Refining an antibody Fv against a PadR family regulator

The starting design is an antibody Fv, a heavy and a light variable domain, and it has no well-defined position on its target. That target is a PadR family transcriptional regulator from Micrococcales, possibly a single domain of the full protein. All structures and binding effects described here come from computation, and none has been measured.

Target sequence: MTIDWVSELTRAALPRAILTVLSTQQQHGYAMLELLKRHGFERIKGGTLYPLLRRLEEQGLVGHSWEHDASGPGRKVFSLTLLGHEELERSTLAWNHMTDTLASLRTGHQDIS

Starting Fv: VH: QVQLVQSGAEVKKPGSSVKVSCKASGGSLSRSPVSWVRQAPGQGLEWMGWIYLKTGSTNYAQKFQGRVIITADESSNTAYMELNSLKSEDTAVYYCAKKIYKLKITGGGFEFTEFTIWGQGTMVTVSS VL: DIVLTQTPLSLPVSLGDQASISCRSSQSSPNEDGSNNLHWYLQKPGQSPKLLIYKASNRVSGVPDRFSGSGSGTDFTLKISRVEAEDLGVYFCSQLHQDSPWTFGAGTKLELK

The two are predicted to dock like this:
């Protein structure tokens, strides 16, 4: 009965990780999946990634376009919207604050005089 | 404090192009997009597009698609807006703008505060 | 495309009056937290716009408390409880949307009678 910290931290970080990936380059979903796995999200699957991408699209943070081929509809290419860039900046501030807060709790006993 | 300083006023002939620069001091432009907005005399504000300096990624307003090119040089902390095939209707003050977020810490939590920083504007006059 | 409709376009006042400016959006654009990306700017002659209110109701640091923003959905209001000479100028509302330009209202000129 131990906390699965990898799972808990992945749940908290994954939306920001997606926004971060898209802030550097537009991506197909499968390329994004592989990139996230290589950077430490090793247990992520398409069944987690694609519903989250859809939610981020519905919120206006992520957009898409189609790479068309001659035989029919292309495949989705995801990109970060202006709202998505703003959300990434806000999430970065919040994440850094939480990190600093946790560090302060470990050392704050020494400053309570 | 972040300041945006734009290049000087220009007088252009119809059919020519203009390139306006926007240089930041006191902070980096590369962390969030820079937008370009224009204002014709006696008119409202009209968004032209944005650029994310770190990657060069852009998005243009449909009205300007095909005529506007927004670029950046991250090493000089500068964004550029080029408008081609100028017409008299393009006479306007052209602004760069960017949002800055800060985290305000309170005793009960935190909140985001937001600032919008505008360049001083660049008058572009298109006349024959 | 989002259309922002401001009323009135001209608002003559005496110093000390209350002033009320409306902005109506053709589409609702709530954030993830239910707030709105509607902003208010003041532009004085010969100057660039300055942000007064962000996300409908939040004053920028240094903006006097006589300014207040309210509204949700598609209808928004900026109020000035007691107009001072430094408040004269043109007020713009603005809104961001995923696929729309950063959209501005036509402006409301606050001027002396």

Residues of the binder's heavy and light chains carry the prefixes H: and L:, and residues without a prefix belong to the target. Numbering runs sequentially along each chain and follows no antibody convention. Each round alters the baseline, the best design so far, and is judged against it.

The first round makes the swap H:F112I, replacing an aromatic ring in CDR-H3 with a branched aliphatic side chain. With the binder unplaced, the phenylalanine has no contacts that can be assigned. Carrying H:F112I, the Fv is probably no different a binder from the baseline. Its position stays uncertain, so the comparison says little about either side chain, and the swap is set aside.

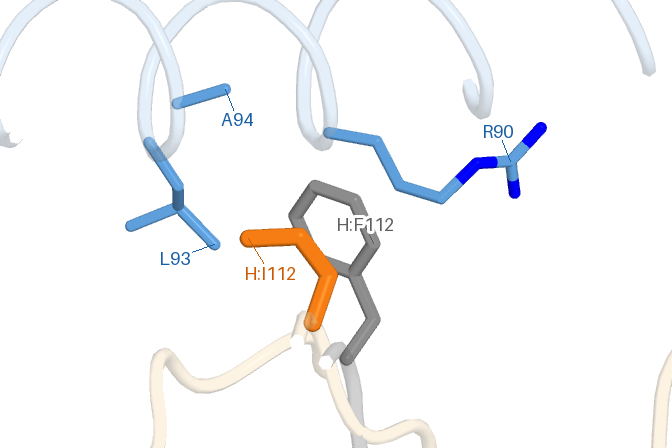
H:F112I near target R90, L93 and A94, with the old side chain in gray, the new one in orange and the target's residues in blue. Throughout, dashed lines are the polar contacts of just the one model drawn; the text counts only contacts that most of the models share.

Round two replaces the same phenylalanine with a small polar amide, H:F112N. In the model, this renders the binder less sticky toward the target. There is still no reliable pose to explain the decline, though together with the first round it hints that the position prefers a hydrophobic residue. The baseline stands.

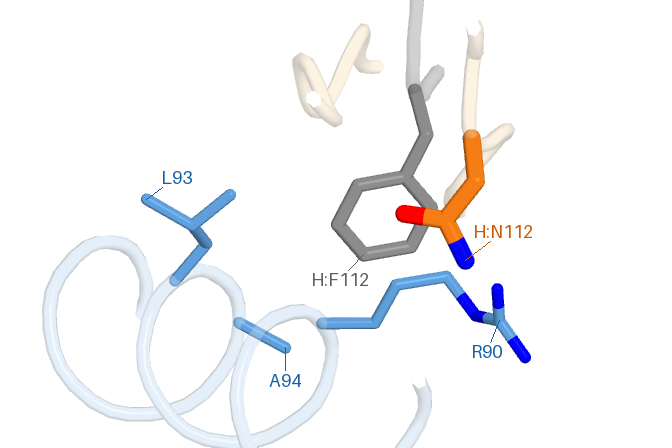
H:F112N with target R90, L93 and A94.

Round three tries H:K99R, keeping a positive charge at the base of CDR-H3, where the lysine has no identifiable partner. If H:K99R is tested, it should come out ahead of the baseline. The binder now settles into a definite pose, with H:R99 lying against E86 on a target helix and forming a salt bridge to it. Arginine's flat guanidinium group can meet a carboxylate with paired hydrogen bonds, which may make it a better anchor here than lysine. This design becomes the baseline.

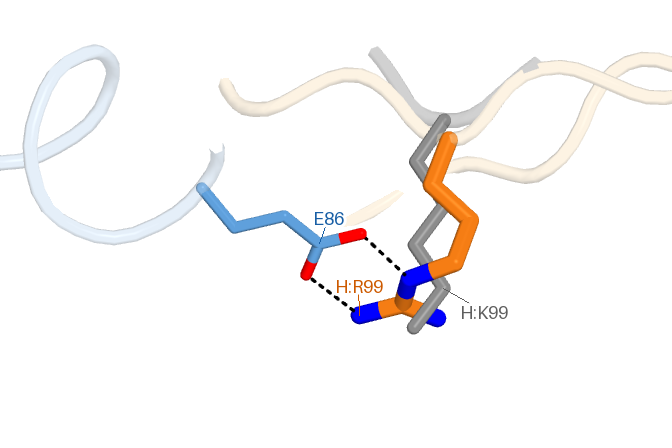
H:K99R with target E86.

Round four combines H:Y52R, H:I100L and H:I105S. The tyrosine, in CDR-H2, rests against S23 and H85, while in CDR-H3 H:I100 only grazes E89 and H:I105 contacts H97. Predicted affinity after these swaps stands far below that of the baseline, and the pose becomes uncertain again. Trading an aromatic ring for a charge and an isoleucine for a small polar residue could each cost packing, but no single swap can be blamed. All are discarded.

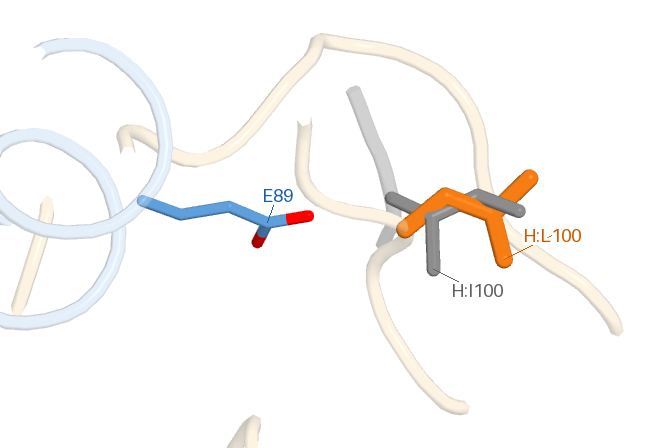
H:I100L with target E89, the variant being laid onto the earlier design's pose.

Round five makes H:W50R in CDR-H2, where the tryptophan lies against L82 and H85. Introducing H:W50R sharply decreases the computed affinity for the target. The variant cannot be placed reliably. A broad, rigid indole is well suited to covering a leucine and a histidine, and a flexible, charged arginine is presumably a poor substitute. The tryptophan stays.

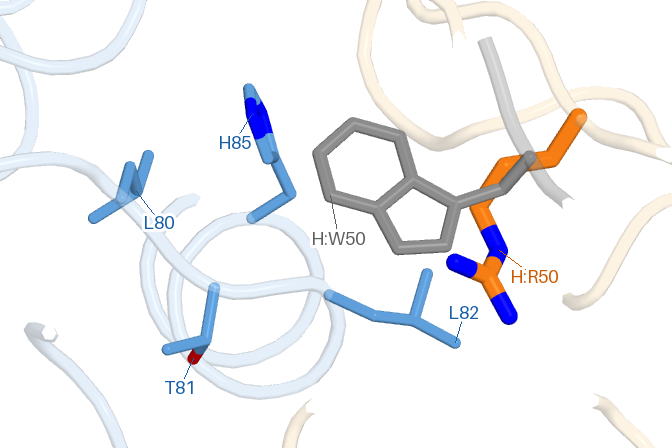
H:W50R with target L80, T81, L82 and H85.

Round six moves to the light chain with L:P101F. This CDR-L3 proline also touches L82. Carrying L:P101F, the Fv is probably a weaker binder than the baseline, and its pose is no longer well defined. Phenylalanine is hydrophobic, so a likelier difficulty is its bulk, or the loss of the constraint that proline places on the loop. The proline is retained.

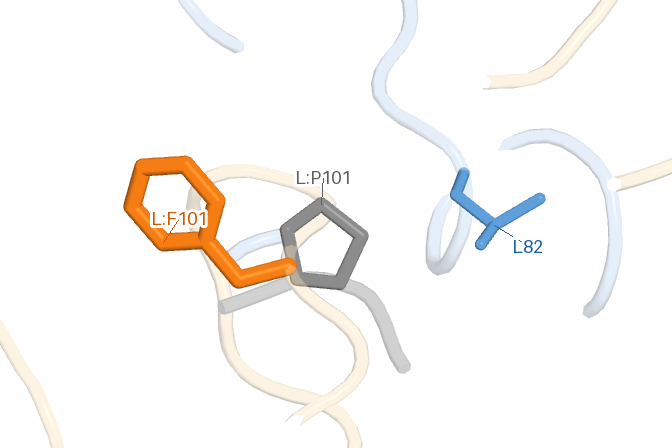
L:P101F with target L82.

Round seven removes a CDR-H3 side chain altogether with H:Y101G. The tyrosine lies across E86, E89 and R90, hydrogen-bonds to E86 and R90, and makes a backbone hydrogen bond with E89. The swap is predicted to render the binder far less sticky toward the target. No dependable pose remains. Glycine both strips away the surface covering these helix residues and loosens the loop, and either effect could contribute. The baseline is unchanged.

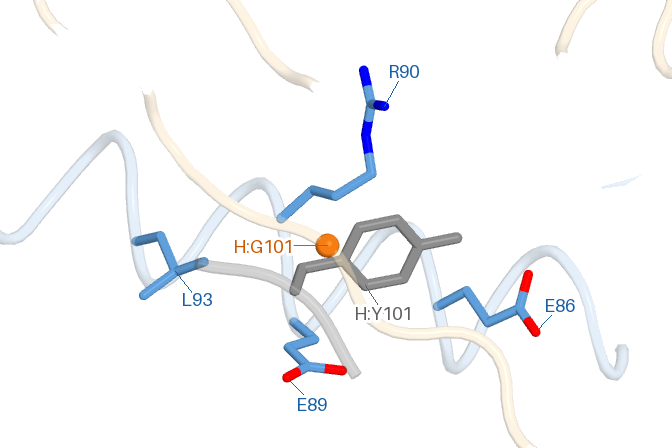
H:Y101G with target E86, E89, R90 and L93.

Round eight returns to H:F112N, now in a design where the phenylalanine can be seen resting on R90 and L93. If this variant is tested, it should come out far behind the baseline. It loses its defined pose. Asparagine is probably too short and polar to cover a leucine and the hydrocarbon stem of an arginine, a reading that agrees with round two. The swap is again rejected.

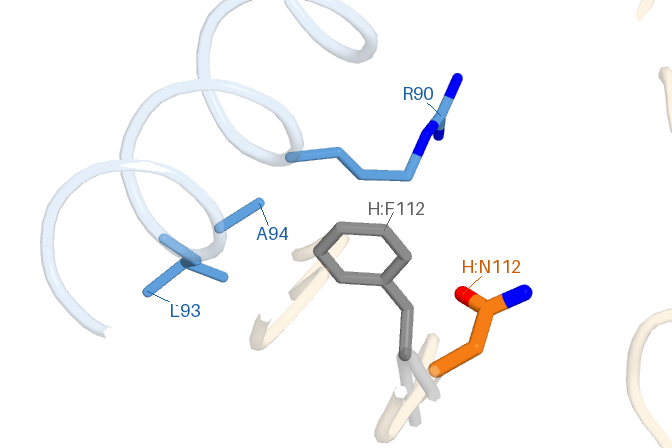
H:F112N with target R90, L93 and A94, the variant being laid onto the earlier design's pose.

Round nine brings together H:L103N, L:L96R and L:P101Y. In CDR-H3, H:L103 contacts L93 and H97; in CDR-L3, L:L96 meets L83 and L:P101 meets L82. Modelled affinity after these swaps stands far below that of the baseline, with no trustworthy placement. Each alters a contact with a target leucine, and the tyrosine resembles the phenylalanine of round six, but their shares of the loss cannot be separated. None is kept.

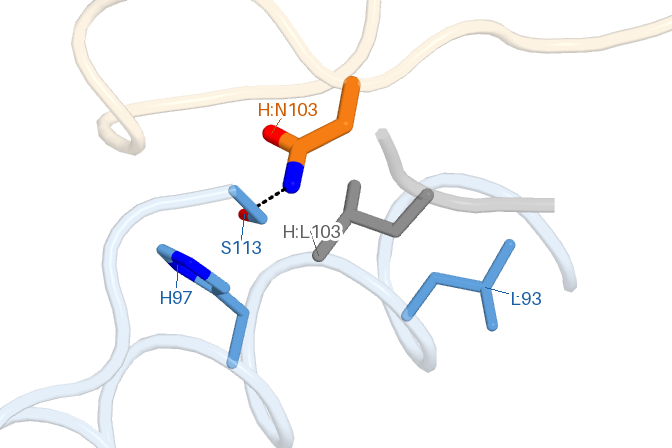
H:L103N with target L93, H97 and S113.

Round ten tries L:D33Y in CDR-L1, where the aspartate makes no lasting contact with the target. Introducing L:D33Y increases the predicted affinity. The tyrosine reaches Q59, L61 and E87, and nearby L:N31 now touches Q59 and hydrogen-bonds to the backbone of E58. The gain plausibly comes from extending the interface with a large ring, and perhaps from removing a negative charge near target glutamates. This is the new baseline.

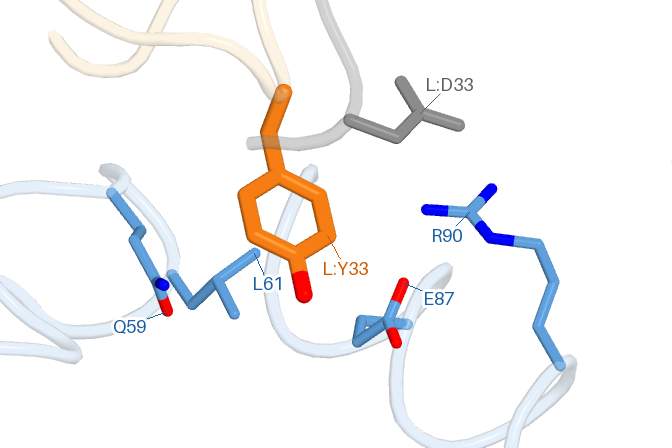
L:D33Y with target Q59, L61, E87 and R90, the old binder being laid onto the new pose.

Round eleven makes L:N36K in the same loop, at another residue with no consistent target partner. Carrying L:N36K, the Fv is probably about as strong a binder as the baseline. The lysine finds no partner either, which likely explains why its charge makes so little difference. The asparagine stays.

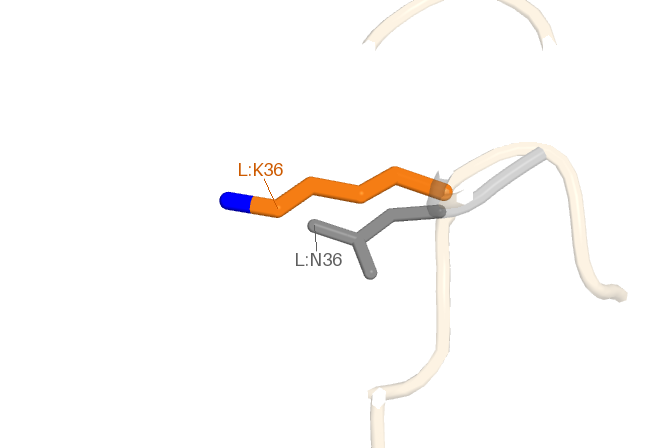
L:N36K, with no target residue close enough to be drawn.

Round twelve combines H:Y52F, H:Y101Q and H:F110I. Beforehand, H:Y52 rests on S23 and H85, H:Y101 lies over E86, E89 and R90 with hydrogen bonds to E86 and R90, and H:F110 in CDR-H3 covers A94 and H97. By the calculation, these swaps render the binder no more or less sticky toward the target.

H:F52 preserves the tyrosine's contacts. H:Q101 covers the same helix residues, keeping a hydrogen bond to R90 and making a backbone one with E89, while H:I110 reaches only H97. Elsewhere, L:Y33 gains a hydrogen bond to E87 and L:L96 touches L82, but H:F112 leaves L93 and H:E114 approaches the like-charged E86. Gains and losses may cancel, although position 101 appears not to require a ring in this combination. The baseline is retained.

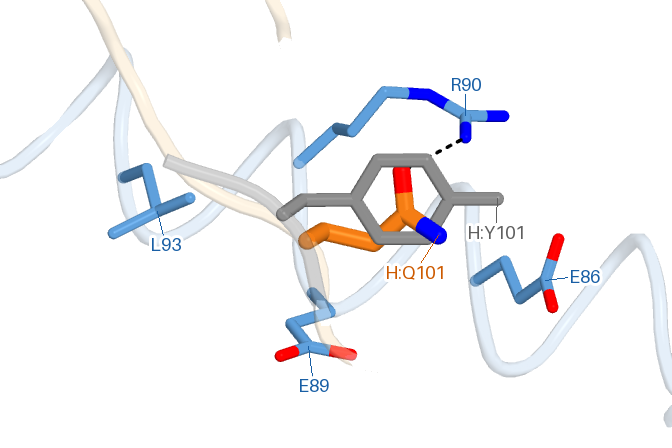
H:Y101Q with target E86, E89, R90 and L93.

Round thirteen places a negative charge in CDR-L3 with L:L96D, replacing the leucine that meets L83. If L:L96D is tested, it should come out ahead of the baseline. The aspartate still touches L83, no new salt bridge or hydrogen bond appears, and H:Y101 loses its packing against E89. These contacts do not explain the improvement. The swap is carried forward.

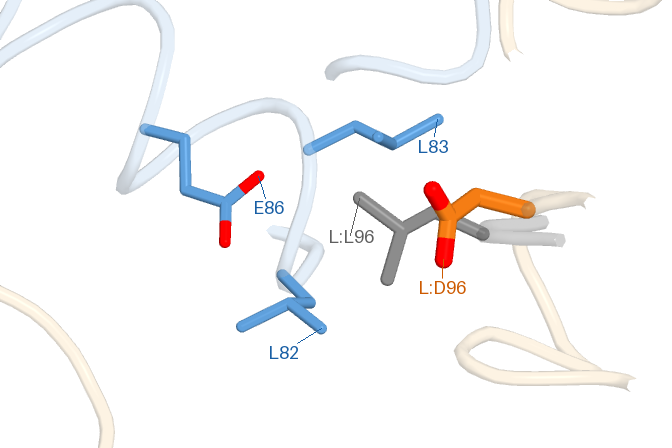
L:L96D with target L82, L83 and E86.

Round fourteen tries H:Y52L alone, at the CDR-H2 tyrosine that spans S23 and H85. Computed affinity after H:Y52L stands below that of the baseline. Leucine keeps H85 but no longer reaches S23, and added contacts of H:Y101 with E89 and L:Y33 with E58 do not make up the deficit. Since phenylalanine touched both S23 and H85 in round twelve, the ring's reach probably matters more than the hydroxyl. The tyrosine remains.

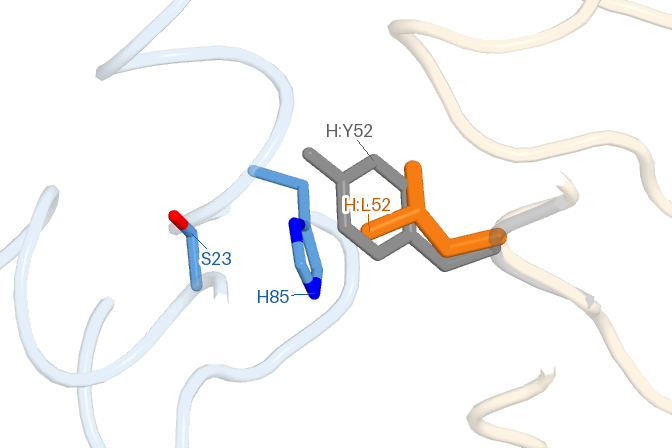
H:Y52L with target S23 and H85.

Round fifteen makes H:Y101F, H:F110W and H:F112I together in CDR-H3. In the baseline, H:Y101 touches and hydrogen-bonds to E86 and R90, H:F110 covers A94 and H97, and H:F112 rests on R90 and L93. Introducing these swaps increases the modelled affinity for the target.

H:F101 gives up the hydrogen bonds but lies across E86, E89 and R90. H:W110 and H:I112 keep their predecessors' partners, while H:I105 parts from H97. The loop may simply fit the helix more closely. No swap can take the credit alone, since H:F112I was tried singly only in a design without a settled pose. All three enter the baseline.

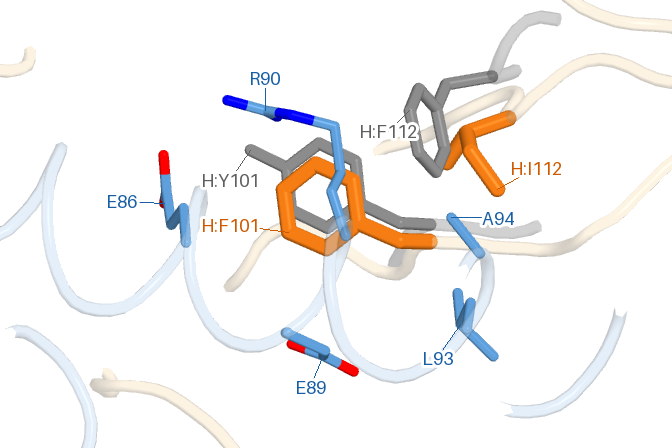
H:Y101F and H:F112I with target E86, E89, R90, L93 and A94.

Round sixteen reverses a charge with H:R99E, at the arginine that lies against E86 and forms a salt bridge with it. Carrying H:R99E, the Fv is probably a much weaker binder than the baseline. The glutamate sits close to E86, so an attraction presumably becomes a repulsion, and a new contact between L:N37 and L83 does not compensate. The arginine is kept.

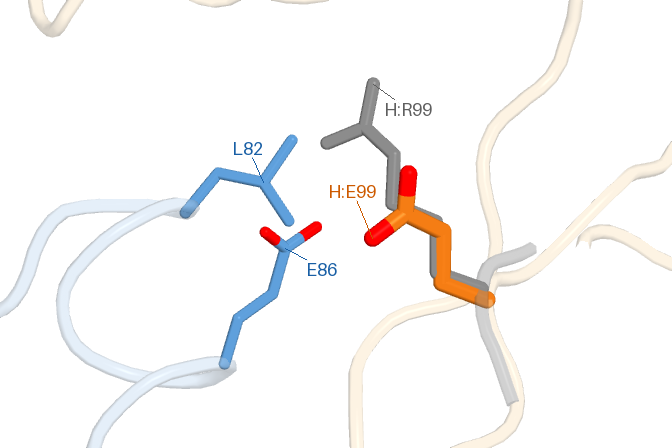
H:R99E with target L82 and E86.

The best design overall is therefore that of round fifteen, carrying H:K99R, H:Y101F, H:F110W, H:F112I, L:D33Y and L:L96D. It is predicted to bind far better than the starting Fv, although its modelled interface is only moderately certain.

Final Fv: VH: QVQLVQSGAEVKKPGSSVKVSCKASGGSLSRSPVSWVRQAPGQGLEWMGWIYLKTGSTNYAQKFQGRVIITADESSNTAYMELNSLKSEDTAVYYCAKRIFKLKITGGGWEITEFTIWGQGTMVTVSS VL: DIVLTQTPLSLPVSLGDQASISCRSSQSSPNEYGSNNLHWYLQKPGQSPKLLIYKASNRVSGVPDRFSGSGSGTDFTLKISRVEAEDLGVYFCSQDHQDSPWTFGAGTKLELK

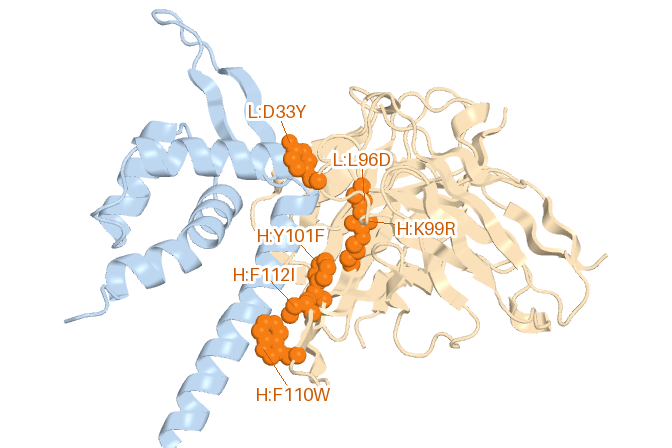
The whole final complex, with the target in pale blue, the binder in pale orange and the side chains that differ from the start as orange spheres.

The predictions favor a binder that follows the target's helical face from L82 to H97. At E86 they favor arginine at H:99 over lysine, and strongly over glutamate. Around it they favor broad packing: H:F101 across E86, E89 and R90, a hydrophobic residue at H:112 against R90 and L93, and H:L103 and H:W110 toward H97, with the tryptophan also covering A94. H:E114 adds a salt bridge to R90 and H:S32 a hydrogen bond to E89, though neither was varied, nor was L:K55, which sits near the like charge of R90.

At the other end of the helix, the predictions favor tryptophan at H:50 over L82 and H85, an aromatic ring at H:52 reaching S23, and a compact proline at L:101 beside L82. Tyrosine at L:33 extends the interface to Q59, and aspartate at L:96 is preferred to leucine for reasons that remain unclear. The changes to avoid are a negative charge at H:99, glycine at H:101, asparagine at H:112, arginine at H:50, leucine at H:52 and a bulky ring at L:101.